Researcher: The target is a DUF5069 domain-containing protein from Verrucomicrobiota: MPAVADLRSPYVKVGRLVYFGRMLDKIRLHAAGRLPAAYVANLGETKPIFFDARCCVFLGLSYASIRDRTLAGGTDEEILAWAEEQGKCHTDAECVVWNRFMVKLGWRDDRSAMLRVRVEEFGLQGRPIETVFDLIDYDEGRDPVRDRAWESV

The starting design is a 63-residue minibinder: NLSGETGAERDERWNRRAEILNGRRAPLVDRLENHLPPDSPDARIVRAQIEAVEDELELYAKY

Modelled complex:
């Protein structure tokens, strides 16, 4: 399973938020011509089920604005601080709701059937995959069970 | 998933196909956004072309 250099697990937080760091990584990799082609179709907010789209809704900002801000440089923490100032700044409790919702996508929801198909297509039968975040990590050569990925969520 | 294919061979096939489809999509998006009035008949046709490419891309997309 090939790792993609500089592409973080969706479990890894920037500040209080899961997934945000991965969204920034995808933006940077795509602009640099380093994002594998298979990831490009799910960039952005054209479908509400895209993870990028969910993150944009949560932050109250367009994908284009976050992309442009990200490509202007600075640290992930500076970009998140900007996003919270320009969009929505959530309470700690709201961030916990975001995190726990995102890490469970694919578990007992309308994406569960798709997840089972993808597990087979990726040859990951027998791995303890319950969620799309688990699928992403195993496909990319991480082990979220060994790493206890959800314990800091 | 093709019989006898390794995981690395599958990923390469997916990336090659996604690359072709992204290459078809990009000029359609540019034409729609930069060269056509948004309510024109041609914009409607190009949106349908983009949608068809995006439907096919879903077969090969990662997250």
């Amino acid at each position: 399973m090939p790792a993609v250099a500089d592409l973080r697990s969706p479990y890894v937080k920037v500040g209080r938020l899961v997934y945000f760091g991965r969204m920034l990584d995808k933006i940077r990799l795509h602009a640099a011509g380093r994002l594998p082609a298979a990831y490009v179709a799910n960039l952005g907010e054209t479908k509400p089920i895209f993870f990028d789209a969910r993150c944009c809704v949560f932050l109250g900002l367009s994908y284009a604005s976050i992309r442009d801000r990200t490509l202007a440089g600075g640290t992930d923490e500076e970009i998140l601080a900007w996003a919270e100032e320009q969009g929505k700044c959530h309470t700690d409790a709201e961030c916990v709701v975001w995190n726990r919702f995102m890490v469970k996508l694919g578990w007992r929801d309308d994406r569960s059937a798709m997840l089972r198909v993808r597990v087979e297509e990726f040859g990951l039968q027998g791995r303890p995959i319950e969620t799309v975040f688990d699928l992403i990590d195993y496909d990319e050569g991480r082990d979220p069970v060994r790493d206890r990925a959800w314990e800091s969520v | 998933n093709l019989s006898g294919e390794t995981g690395a061979e599958r990923d390469e096939r997916w990336n090659r196909r996604a690359e072709i489809l992204n290459g078809r999509r990009a000029p359609l998006v540019d034409r729609l956004e930069n060269h056509l009035p948004p309510d024109s008949p041609d914009a409607r046709i190009v949106r349908a072309q983009i949608e068809a490419v995006e439907d096919e891309l879903e077969l090969y997309a990662k997250y």

Where does it sit?

Modeller: Its two helices and tail meet target A37 to N42, K47, and R118 to F122, with the tail also reaching F51, I136 and D139. All structures and outcomes here are computed, with nothing measured in a lab.

Researcher: Binder K62 lies against target A38, Y39 and F122 and forms a salt bridge with D139. Does K62M hold onto the target as well as before?

Modeller: No, it is predicted to hold less well, so the start remains the incumbent. No reliable pose emerges, plausibly because methionine cannot pair with target D139.

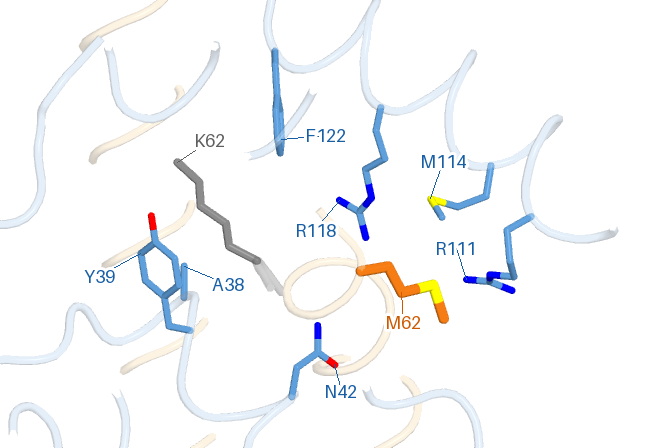
K62M is laid onto the earlier pose, with the old side chain gray, the new orange, and target residues including A38, Y39 and F122 blue. Here and below, any dashes link polar atoms that lie close in one sampled model; the description keeps to bonds found in a majority of the models.

Researcher: Binder L57 rests on target A41. Would one anticipate weaker binding from L57K?

Modeller: No, comparable binding is anticipated, and the incumbent stays. Lysine still touches A41, its hydrocarbon stem probably standing in for leucine.

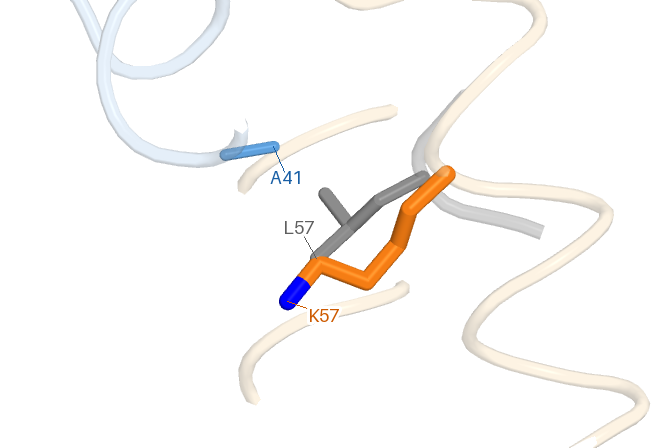
L57K is shown beside target A41.

Researcher: Binder N22 hydrogen-bonds to the backbone of target A37 and touches V40. I only have budget for improvements. Does N22L qualify?

Modeller: It qualifies; predicted binding rises sharply, making this the incumbent. Leucine gives up the hydrogen bond and lies against both A37 and V40, so nonpolar contact seems worth more in this background.

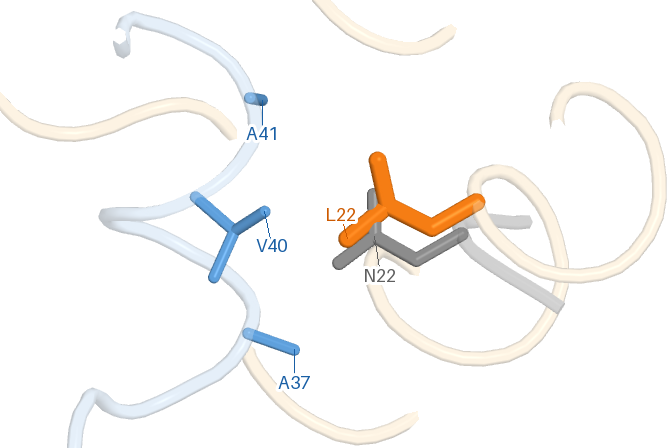
N22L is shown with target A37, V40 and A41.

Researcher: Binder D11 sits near the like-charged target D139, L57 touches target A41, and E58's backbone bonds to target R118. Is complex formation favoured or disfavoured by D11A/L57R/E58N?

Modeller: Strongly disfavoured in the prediction, with no dependable pose, so the edits are dropped. Extra net positive charge near target K47 may hurt, but no single edit can be blamed.

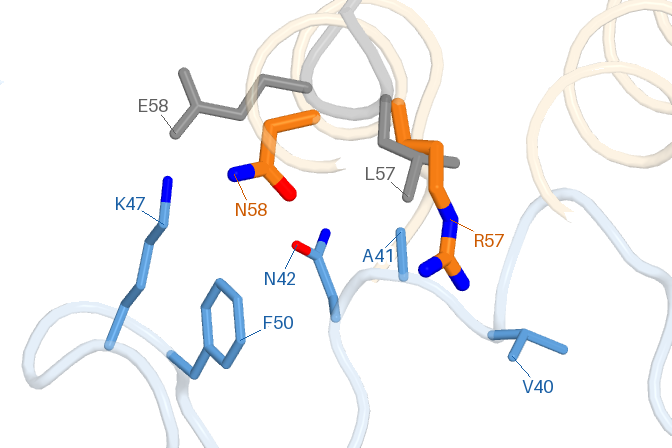
E58N and L57R are shown near target A41, N42 and K47.

Researcher: Binder A18 sits against target A37. Does A18T hold on as well as the incumbent?

Modeller: No, its modelled hold is far weaker, and alanine stays. Threonine touches target A37 and A38, while binder L22 loses A37 and picks up target A41. The branched side chain may disturb a close fit.

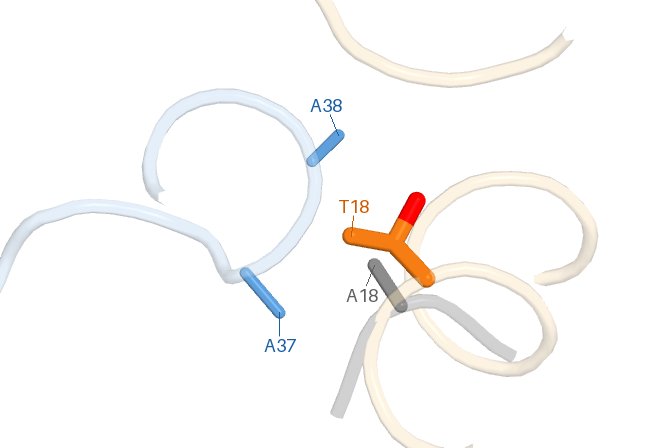
A18T is shown with target A37 and A38.

Researcher: Back to binder K62 and its salt bridge with target D139. Would one expect K62R to bind less well?

Modeller: No, similar binding is expected, and lysine stays. Arginine keeps the same partners and adds target M1, suggesting that either long, positive side chain serves.

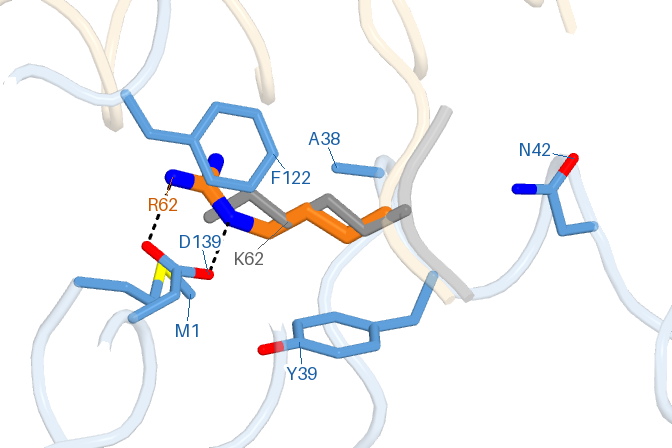
K62R is shown with target M1, Y39, F122 and D139.

Researcher: Binder R10 engages target F122 and D139, A18 touches target A37, and Y63 nestles among target F51, M114, V132 and I136. Does R10V/A18F/Y63D earn a place in my budget?

Modeller: It doesn't; predicted binding falls steeply, leaving no trustworthy pose. A lost salt bridge, crowding at binder position 18, or a carboxylate among nonpolar residues could each contribute.

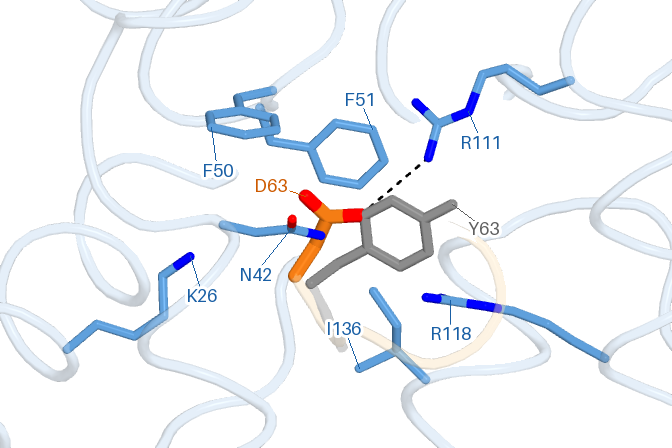
Y63D is shown among target K26, F51, R118 and I136.

Researcher: Binder E19 only grazes target A37. Does E19A favour or disfavour the complex?

Modeller: It is predicted to favour it, and joins the incumbent. Alanine also just grazes A37, but binder D11, E54 and Y63 gain contact with target M1, K47 and R111, respectively. Alanine's preference for helices may help; the local contacts offer no explanation.

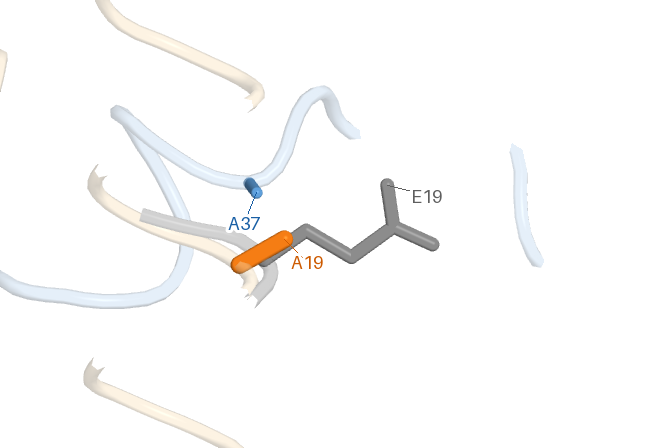
E19A is shown beside target A37.

Researcher: Binder N15 hydrogen-bonds to the backbone of target A38. Binder L59 and Y60 brush target R118, and Y60 also brushes A38. Does N15F/L59Y/Y60F hold on as well?

Modeller: No, the predicted hold is much weaker, with no credible pose, so the incumbent stands. Replacing N15's hydrogen-bonding amide with a bulky ring is a possible cause, though it isn't isolated.

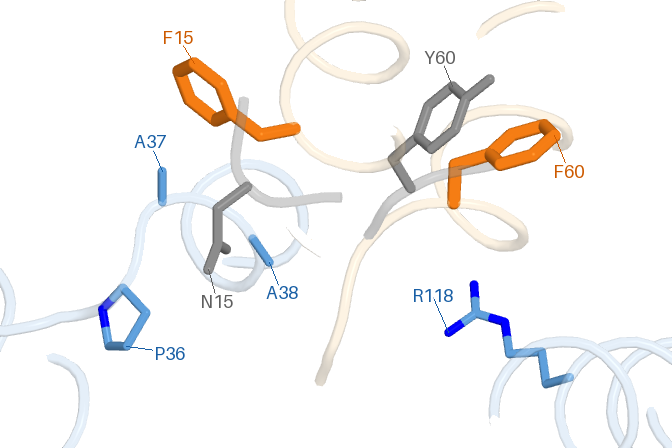
N15F and Y60F are shown with target A37, A38 and R118.

Researcher: Binder S3 has no lasting target contact, while W14 leans on target R118 and F122. Would one anticipate weaker binding from S3P/W14Y?

Modeller: No, better binding is anticipated, and both edits carry forward. Tyrosine keeps F122 and hydrogen-bonds to target E121. That bond may help, or proline may stiffen the binder's opening loop.

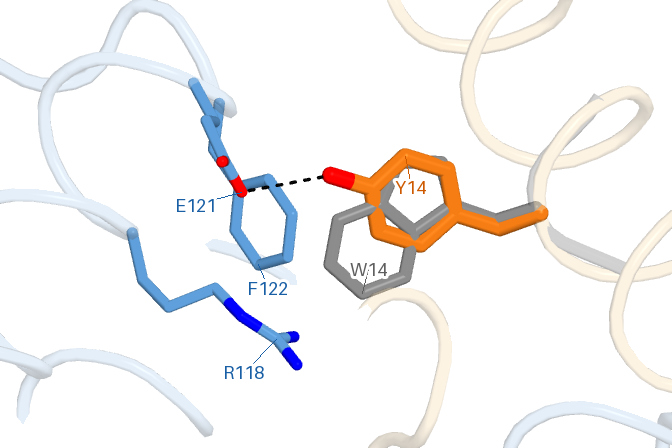
W14Y is shown with target R118, E121 and F122.

Researcher: Binder L22 covers target A37 and V40, and L59 skims target R118. Does L22S/L59V qualify as an improvement?

Modeller: It doesn't; computed binding goes down, and neither edit stays. Valine's backbone bonds to R118, but serine merely brushes target A41. The lost leucine packing is the likelier cause.

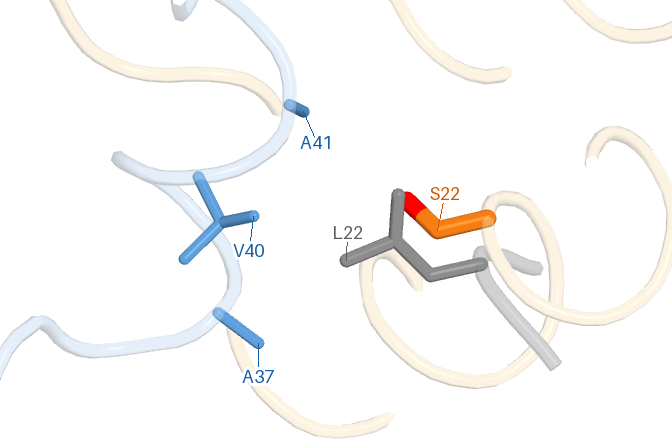
L22S is shown with target A37, V40 and A41.

Researcher: Binder N1 shares a backbone hydrogen bond with target E121, E54 pairs with target K47, and L59 skims R118. Is the complex favoured or disfavoured by N1S/E54F/L59K?

Modeller: Neither, by prediction, so the incumbent stays. Serine still bonds to E121, phenylalanine lies against target K47 and F50, and lysine hardly reaches R118. Binder E51 takes over the salt bridge, which may compensate.

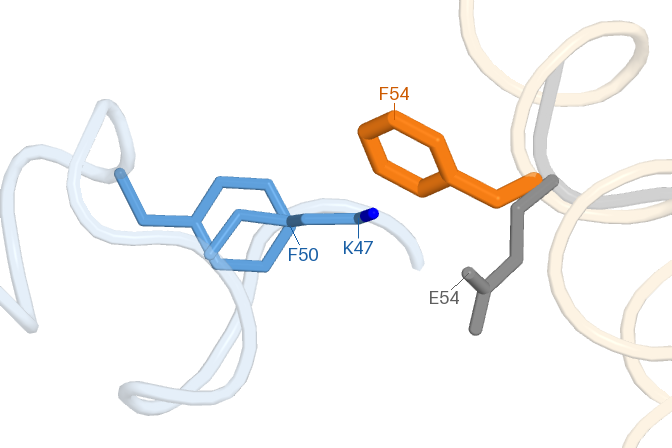
E54F is shown with target K47 and F50.

Researcher: Binder D11 neighbours target D139, L59 skims R118, and Y63 occupies the nonpolar patch around target F51. Does D11E/L59K/Y63Q hold on as well as before?

Modeller: Yes, about as well in the prediction, though it isn't adopted. Glutamate stays near D139 and touches target M1, while lysine's backbone bonds to R118. Glutamine loses target M114, V132 and I136 but keeps F51. Its new hydrogen bonds, with target K26 and the F51 backbone, may offset that loss.

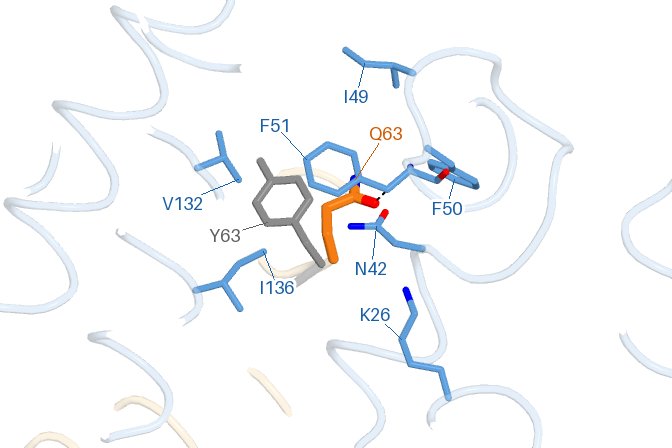
Y63Q is shown among target K26, N42, F51 and I136.

Researcher: With binder L22 resting on target A37 and V40, would one expect L22N to weaken binding?

Modeller: Yes, much weaker binding is expected, so leucine survives this round. Asparagine restores the bond to A37's backbone and touches V40, apparently a poor trade here for leucine's packing.

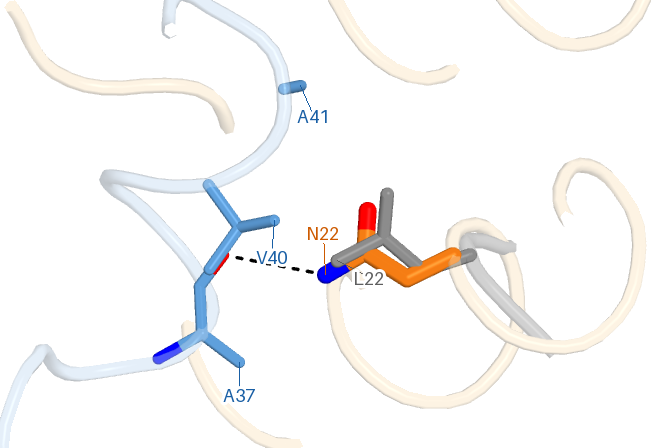
L22N is shown with target A37, V40 and A41.

Researcher: Binder Y14 bonds to target E121 and touches F122, L22 covers target A37 and V40, and L59 skims R118. Does Y14W/L22N/L59K make my budget?

Modeller: It does; predicted binding goes up, and this becomes the incumbent. Tryptophan lies against E121 and F122, asparagine again bonds to A37's backbone, and lysine scarcely touches R118. Binder Y63 gains hydrogen bonds to target K26 and R118 while losing target R22 and M114. Since L22N alone fares so badly, the edits appear to depend on one another, in a way the contacts don't explain.

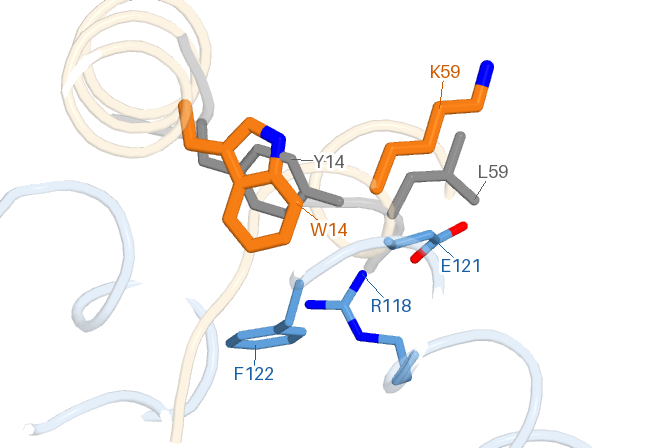
Y14W and L59K are shown with target R118, E121 and F122.

Researcher: Binder R10 bonds to target F122's backbone and D139, N15 to the backbones of target A37 and A38, and E54 pairs with target K47. Does R10F/N15M/E54Y favour or disfavour the complex?

Modeller: It strongly disfavours the modelled complex and is set aside. Phenylalanine touches target E121 and F122, and methionine meets target M1 and P36 to A38. Tyrosine contacts target A41, K47 and F50 and bonds to N42. The added packing probably cannot replace the lost polar links.

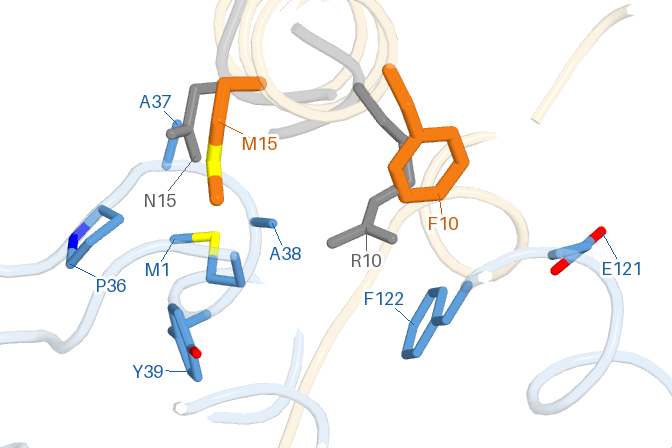
N15M and R10F are shown near target A37, A38, E121 and F122.

Researcher: Binder K62 still lies along target A38, Y39 and F122, paired with D139. Does K62F hold on as well?

Modeller: No, its predicted hold is far weaker, with no reliable pose, so lysine stays. As with methionine, the missing charge is a likely reason, and the rigid ring may also fit poorly.

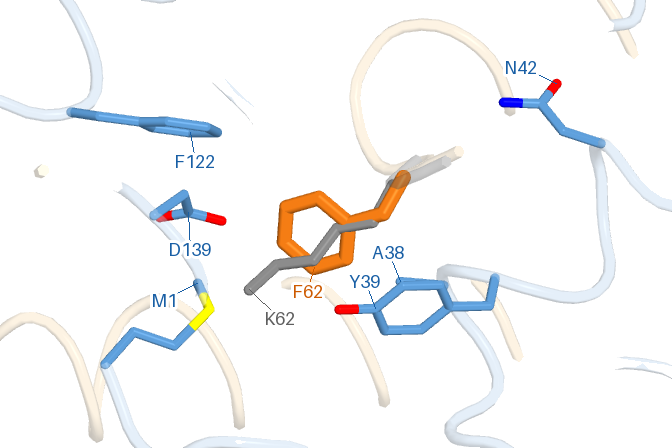
K62F is shown with target A38, Y39, F122 and D139.

Researcher: Which design ranks highest overall?

Modeller: The one differing from the start by S3P/E19A/L59K, with far better predicted binding and a confidently modelled interface: NLPGETGAERDERWNRRAAILNGRRAPLVDRLENHLPPDSPDARIVRAQIEAVEDELEKYAKY

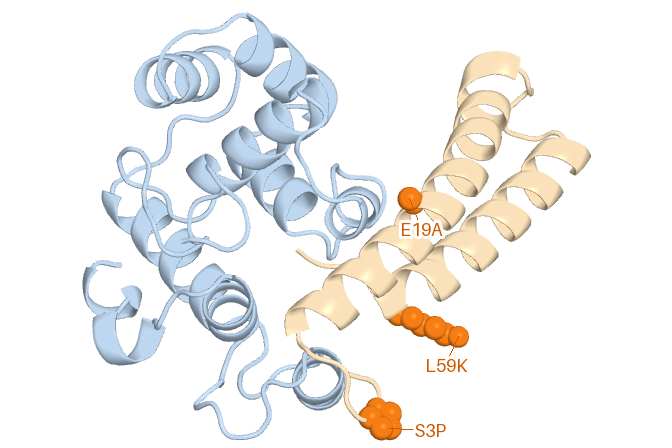
The whole complex shows the target in pale blue and the binder in pale orange, with the S3P/E19A/L59K side chains as orange spheres.

Researcher: What does this target want from a binder?

Modeller: The predictions favour a long, positive side chain at binder position 62, facing target D139, and small alanines at 18 and 19 beside target A37. They also appear to favour the polar links of binder R10 and N15, though those change only alongside other edits.

Binder position 14 meets target F122 with either tryptophan or tyrosine. Position 22 prefers leucine as a single edit, yet the best design has asparagine, so context matters. Near target F51, binder position 63 takes tyrosine and, in one combination, glutamine.

The predictions argue against methionine or phenylalanine at 62 and extra bulk at 18. More tentatively, they discourage aspartate at 63 and nonpolar replacements at 10 and 15.